# Editing an antibody Fv against a bacterial UPF0033 domain-containing protein

Target, a UPF0033 domain-containing protein: MAHKQLDVRGEICPYPMMKTVQALKRLKADDDGLEVITDHAPALETIPTQAVRLGFAAQIEEIGSPEWRITLTRSR

Starting Fv, with each chain numbered sequentially: VH: QVQLVQSGAEVKKPGASVKVSCKASGYTFTDSLMHWVRQAPGQGLEWMGRILIGFNIIKYAPRLQDRVTMTRDTSTSTVYMELSSLRSEDTAVYYCARDENPGIKYWGQGTTVTVSS VL: DVVMTQSPLSLPVTLGQPASISCKSSQSLQGKFPMYLLNWFQQRPGQSPRRLIYEASKRDSGVPDRFSGSGSGTDFTLKISRVEAEDVGVYYCMQSLQEPDTFGQGTRLEIK

Predicted complex (target, then binder):
Amino acid sequence: MAHKQLDVRGEICPYPMMKTVQALKRLKADDDGLEVITDHAPALETIPTQAVRLGFAAQIEEIGSPEWRITLTRSR
Amino acid sequence: QVQLVQSGAEVKKPGASVKVSCKASGYTFTDSLMHWVRQAPGQGLEWMGRILIGFNIIKYAPRLQDRVTMTRDTSTSTVYMELSSLRSEDTAVYYCARDENPGIKYWGQGTTVTVSS
Amino acid sequence: DVVMTQSPLSLPVTLGQPASISCKSSQSLQGKFPMYLLNWFQQRPGQSPRRLIYEASKRDSGVPDRFSGSGSGTDFTLKISRVEAEDVGVYYCMQSLQEPDTFGQGTRLEIK
């Protein structure tokens, strides 16, 4: 239900991925996940890769050009 | 129960190619990062690369990147590793391995590939 | 590439005695980021590797508490408090901070 929000627009490699990993590790047990907003295309590879390693599934939605929402939800 | 079941042993001549399969079960296949790791006889482990299944995003070890290809088939929950231009030093056991929280955790049973003239 | 160096490469141990395995990385595995990935694996004769420790010090589920990991930066240690016969095998450290992922050379633990 509730995903924490992280806006990293304007950030370039490695900061979108770094900030996302930090945010995921700070999630409380009752947090469902994280929504990340980025305008940096390389993050579409780096963020899902690291999120899966941390036990989160990723979904990517293009919400503008060039803007994406990466939804990271705890995997079972 | 997480399971990774690999295809059977292969014997190849130098210059040929080999394609090893790894069928996954017991978890959501598309939410995973799959690695390939090989081990030459009596030797240590060598990382070959990994594939982020749901996005088909692949990274190869630089030493092998011109000869290795990784693919997946989501309809059969299967990952493939193909190594071309085989040499005798490619003789090894090839493992698929699933990453979990974080780092490699689950390993297939291994596939022995023997390259001999 | 990050080079992982294990010592000793051969470790004969008397049953019931402790064992200690060192793993050193050529670069710090401790960056600005919250996690760095140093794992330990056990490979028993004729078997696939099995993960023992992740994140340098966290024991995987089902791994006996006689196994422990410690360290930071470039220096990491796997300890077995009381070696049992079933512990025979080769132990590997692995870093996954920087691709390509790399393993130590392995430490062969044997009962003397």

All structures and outcomes described here are computed predictions, not experimental measurements.

## Round 1: VH p.Phe55Ala / VL p.Lys32Tyr

These edits are predicted to destabilize the complex greatly, so the starting design remains the parent. VH Phe55 in CDR-H2 rests against target Pro48, Ala58 and Ile60, while VL Lys32 only grazes target Gln22. The variant cannot be placed reliably, perhaps because alanine cannot cover that hydrophobic patch.

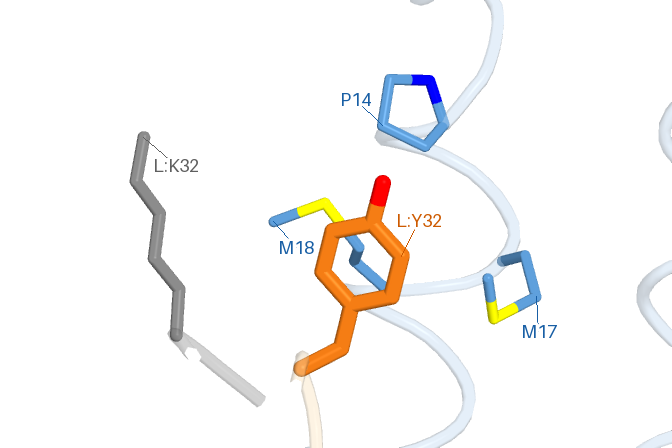
VL p.Lys32Tyr overlaid on the parent's pose, with the old side chain gray, the new one orange and target Pro14, Met17 and Met18 blue. Only one of the repeated predictions is pictured each time, with dashes for its possible hydrogen bonds; only those that persist from model to model count as bonds in the text.

## Round 2: VH p.Gly54Gln / VL p.Asp101Phe

Modelled with the target, this variant is seemingly a stronger binder and becomes the parent. Neither original residue makes a lasting contact. VH Gln54 now hydrogen-bonds to the backbone of target Ala58, and VL Phe101 in CDR-L3 lies against target Arg53. Either may help, as may a new hydrogen bond between VH Asp31 and target Ser75.

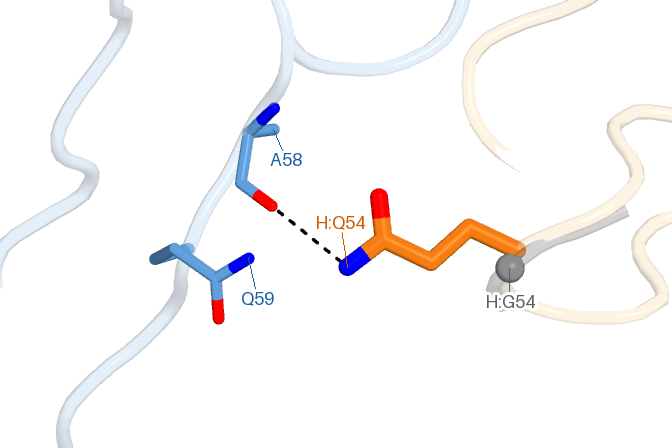
VH p.Gly54Gln beside target Ala58 and Gln59.

## Round 3: VH p.Glu100Val / VL p.Glu55Arg

When these edits enter the parent, predicted binding is sharply weakened, and both are dropped. VH Glu100 only brushes target Arg53, but VL Glu55 in CDR-L2 forms a salt bridge with target Lys25. No dependable pose emerges; arginine plausibly turns that attraction into repulsion.

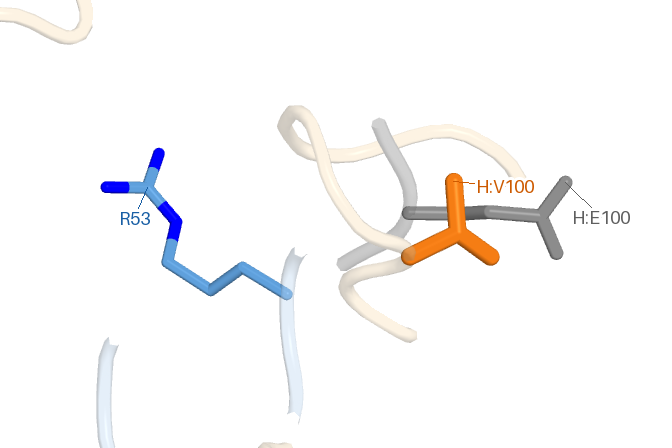
VH p.Glu100Val overlaid on the parent's pose, near target Arg53.

## Round 4: VH p.Gln54Glu / p.Asp99Glu

This pair strongly destabilizes the modelled complex and is discarded. In the parent, VH Gln54 bonds to the target backbone and VH Asp99 in CDR-H3 forms a salt bridge with target Arg53. The variant's pose is uncertain, but even conservative edits have possible costs: the first removes a hydrogen-bond donor, and the second lengthens the acid's reach.

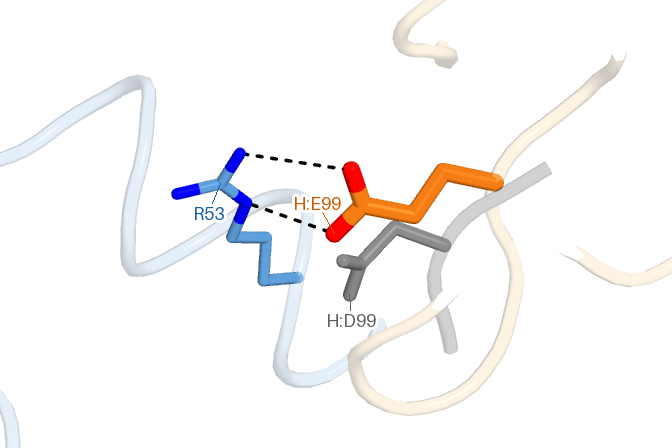
VH p.Asp99Glu beside target Arg53.

## Round 5: VH p.Leu52Asn / p.Glu100Tyr / p.Pro102Leu

The modelled variant appears a much stronger binder, and all three edits carry forward. VH Leu102 keeps proline's packing against target Arg53 and Leu54 and adds a backbone hydrogen bond to that arginine, perhaps because removing the ring frees the backbone. VH Asn52 trades hydrophobic packing for a hydrogen bond to target Thr49, while VH Tyr100 stays peripheral. The gain survives the loss of VL Phe101's packing and of a salt bridge between VH Lys59 and target Glu45, but no single edit can be credited.

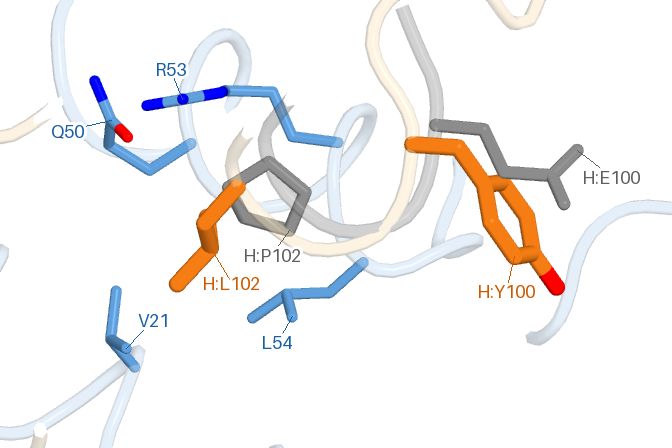
VH p.Pro102Leu / p.Glu100Tyr with target Val21, Gln50, Arg53 and Leu54.

## Round 6: VH p.Thr28Tyr / p.Arg50Gln / VL p.Glu55Tyr

With these edits, computed binding is greatly weakened, and the parent stands. VH Tyr28 loses threonine's hydrogen bond to the backbone of target Arg76, and VL Tyr55 loses the salt bridge to target Lys25. VH position 50 hardly reaches target Thr49 either way. Alongside round 3, this suggests that the acid at VL 55 matters.

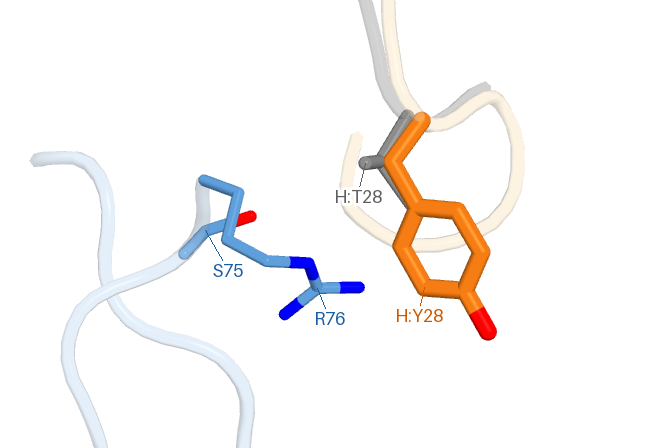
VH p.Thr28Tyr beside target Ser75 and Arg76.

## Round 7: VH p.Asp31Ser / p.Leu102Asn / VL p.Phe101Leu

These edits are predicted to destabilize the complex severely and are not kept. VH Ser31 meets target Ala57 instead of bonding to Ser75, and VL Leu101 loses a marginal contact. VH Asn102 retains the backbone hydrogen bond and adds one to target Gln50, but gives up leucine's packing, possibly a poor exchange.

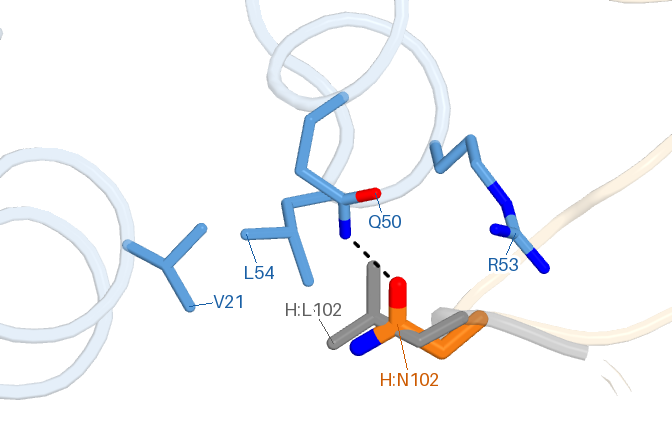
VH p.Leu102Asn with target Val21, Gln50, Arg53 and Leu54.

## Round 8: VH p.Ser32Asn / p.Leu102Thr

In the model, this variant seems a far weaker binder and is set aside. VH Ser32 in CDR-H1 only skims target Val52. With no trustworthy pose, the cause is unclear: asparagine may crowd that site, or threonine may be too short to replace VH Leu102 against target Arg53 and Leu54.

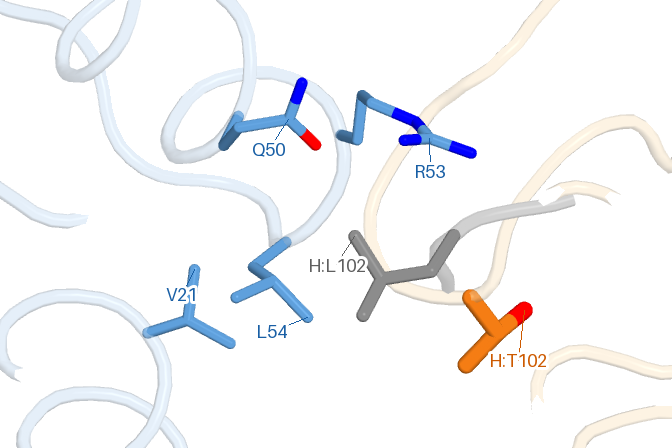
VH p.Leu102Thr overlaid on the parent's pose, near target Arg53 and Leu54.

## Round 9: VH p.Ser32Ala / VL p.Lys32Gly

Introducing this pair weakens predicted binding, so the parent is retained. VH Ala32, like serine, scarcely meets target Val52. VL Lys32 in CDR-L1 lies along target Met17 and Met18 in this parent, whereas glycine makes a backbone hydrogen bond to target Gln22. Lysine's long hydrocarbon stem may be worth more than that bond.

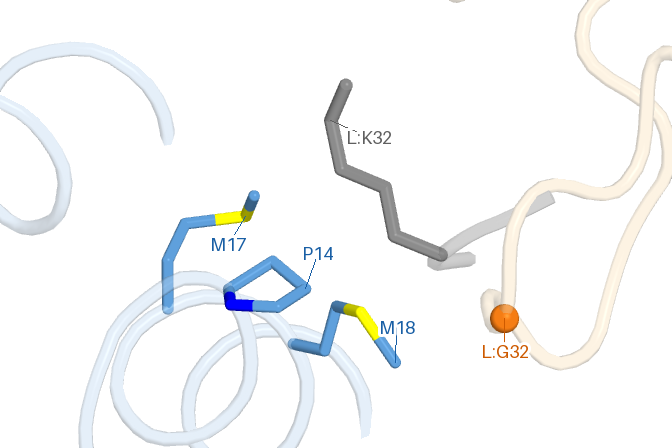
VL p.Lys32Gly beside target Pro14, Met17 and Met18.

## Round 10: VH p.Asp31Trp / p.Ser32Thr

These neighbouring edits greatly destabilize the computed complex and are rejected. Tryptophan removes the carboxylate that bonds to target Ser75, and threonine adds a branch near target Val52. CDR-H1 may lack room for the bulk, though the variant's placement is too uncertain to tell.

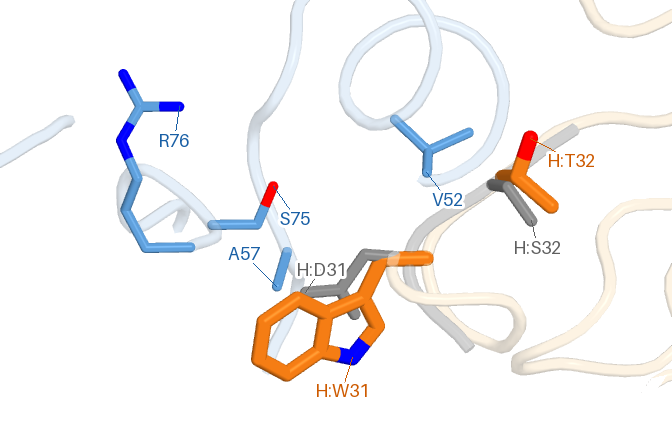
VH p.Asp31Trp / p.Ser32Thr with target Val52, Ala57, Ser75 and Arg76.

## Round 11: VH p.Thr28Ala / VL p.Ser96Glu

As modelled, this variant is seemingly a weaker binder, and the parent stays. VH Ala28 cannot keep the hydrogen bond to target Arg76, while VL Glu96 turns a faint contact with target Arg53 into a salt bridge. That arginine already pairs with VH Asp99, so another acid may add too little to compensate.

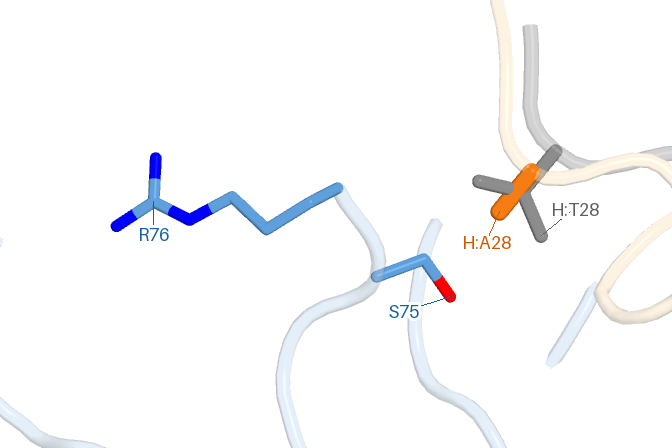
VH p.Thr28Ala beside target Ser75 and Arg76.

## Round 12: VH p.Asn52Asp / VL p.Lys32Gly

When this pair is introduced, expected binding falls steeply, and neither edit is kept. The parent's VH Asn52 bonds to target Thr49 and its VL Lys32 covers target Met17 and Met18; the variant has no reliable pose. The same glycine accompanies a milder loss in round 9, hinting that charge at VH 52 suits its largely nonpolar surroundings poorly.

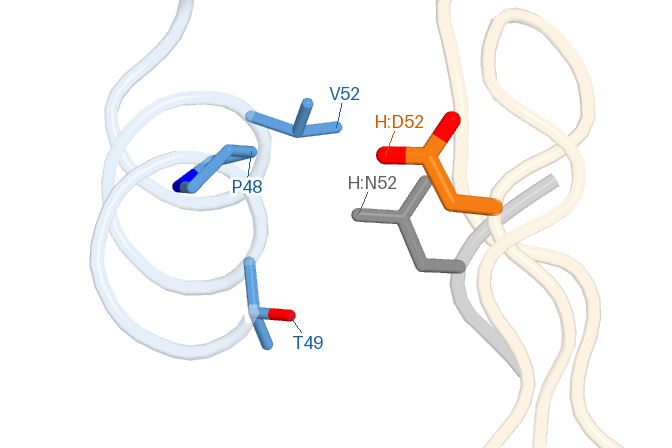
VH p.Asn52Asp beside target Pro48, Thr49 and Val52.

## Round 13: VH p.Thr28Ile / p.Asn52Leu

These edits are predicted to stabilize the complex, giving a new parent. Both exchange a hydrogen bond for packing: VH Ile28 against target Arg76, and the restored VH Leu52 against target Pro48, Thr49 and Val52. The salt bridge from VH Lys59 to target Glu45 also returns. Round 5 may therefore succeed despite its asparagine, although neither round isolates it.

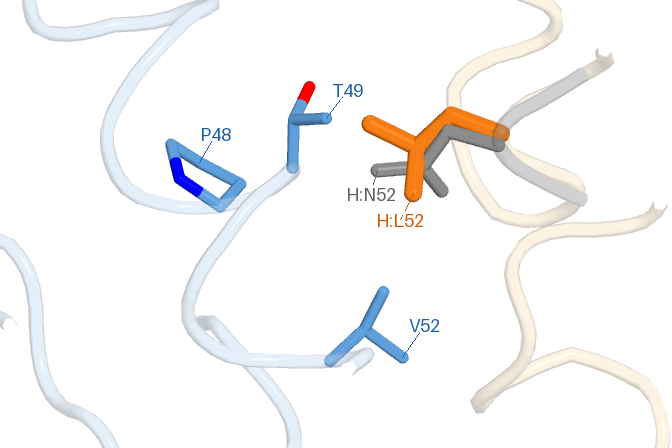
VH p.Asn52Leu beside target Pro48, Thr49 and Val52.

## Round 14: VL p.Lys32Glu / p.Lys58Trp / p.Ser96Gln

This variant looks a much weaker binder in the model and is dropped. VL Glu32 keeps contact with target Pro14 but loses Met17 and Met18. VL Trp58 removes a like charge near target Lys25 without making a stable contact, and VL Gln96 stays marginal. The lost methionine packing may outweigh any electrostatic relief.

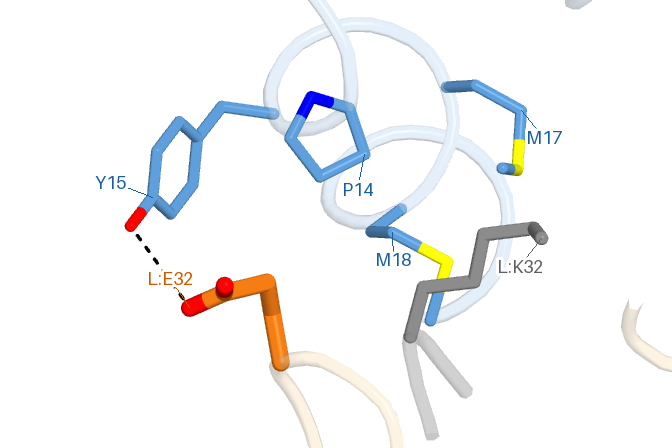
VL p.Lys32Glu with target Pro14, Tyr15, Met17 and Met18.

## Round 15: VH p.Asp99Tyr / p.Leu102Gln / VL p.Phe33His

Adding these edits weakens predicted binding drastically, leaving the parent in place. They remove the acid paired with target Arg53 and put more polar groups in place of VH Leu102 and VL Phe33, whose ring sits against target Met17, Val21 and Gln50. The variant cannot be positioned with confidence, and any of the edits could be responsible.

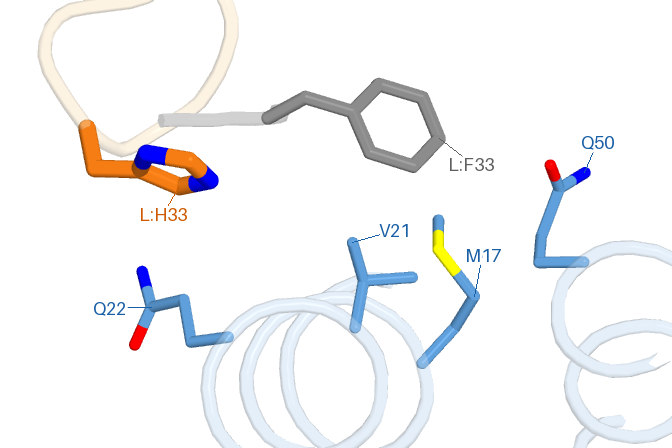
VL p.Phe33His overlaid on the parent's pose, near target Met17, Val21, Gln22 and Gln50.

## The resulting design

The round 13 variant is the best overall, with far better predicted binding than the start. It carries VH p.Thr28Ile / p.Gly54Gln / p.Glu100Tyr / p.Pro102Leu and VL p.Asp101Phe.

Final Fv: VH: QVQLVQSGAEVKKPGASVKVSCKASGYIFTDSLMHWVRQAPGQGLEWMGRILIQFNIIKYAPRLQDRVTMTRDTSTSTVYMELSSLRSEDTAVYYCARDYNLGIKYWGQGTTVTVSS VL: DVVMTQSPLSLPVTLGQPASISCKSSQSLQGKFPMYLLNWFQQRPGQSPRRLIYEASKRDSGVPDRFSGSGSGTDFTLKISRVEAEDVGVYYCMQSLQEPFTFGQGTRLEIK

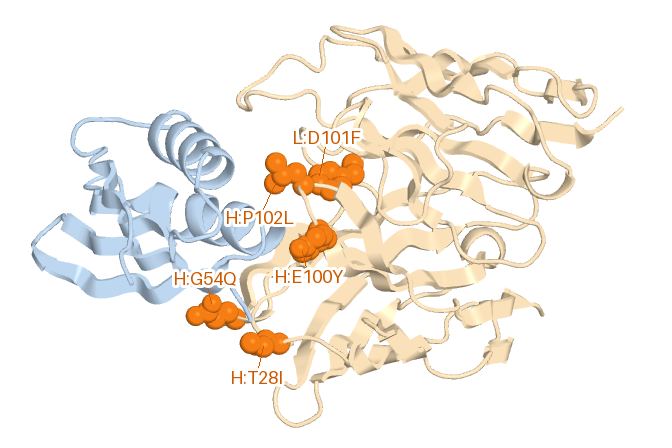
The final complex, with the target pale blue, the binder pale orange and side chains that differ from the start as orange spheres.

## What the target asks of a binder

Because the edits come in groups, preferences at single positions are inferences. The predictions favor surrounding target Arg53 with a short acid at VH 99, leucines at VH 33 and 102, and backbone hydrogen bonds from CDR-H3. They also favor hydrophobic side chains at VH 52 and 55 around target Pro48, and lysine at VL 32 with phenylalanine at VL 33 around target Met17.

Elsewhere, the favored design pairs VL Glu55 with target Lys25 and VH Lys59 with target Glu45, takes hydrogen bonds from VH Asp31 and Gln54, and sets VH Ile28 against target Arg76.

The predictions argue against polar side chains at VH 102, an acid at VH 52, extra bulk at VH 31 and 32, and replacing VH Asp99, VL Lys32 or VL Glu55. A new hydrogen bond or salt bridge must be weighed against the contacts given up with it.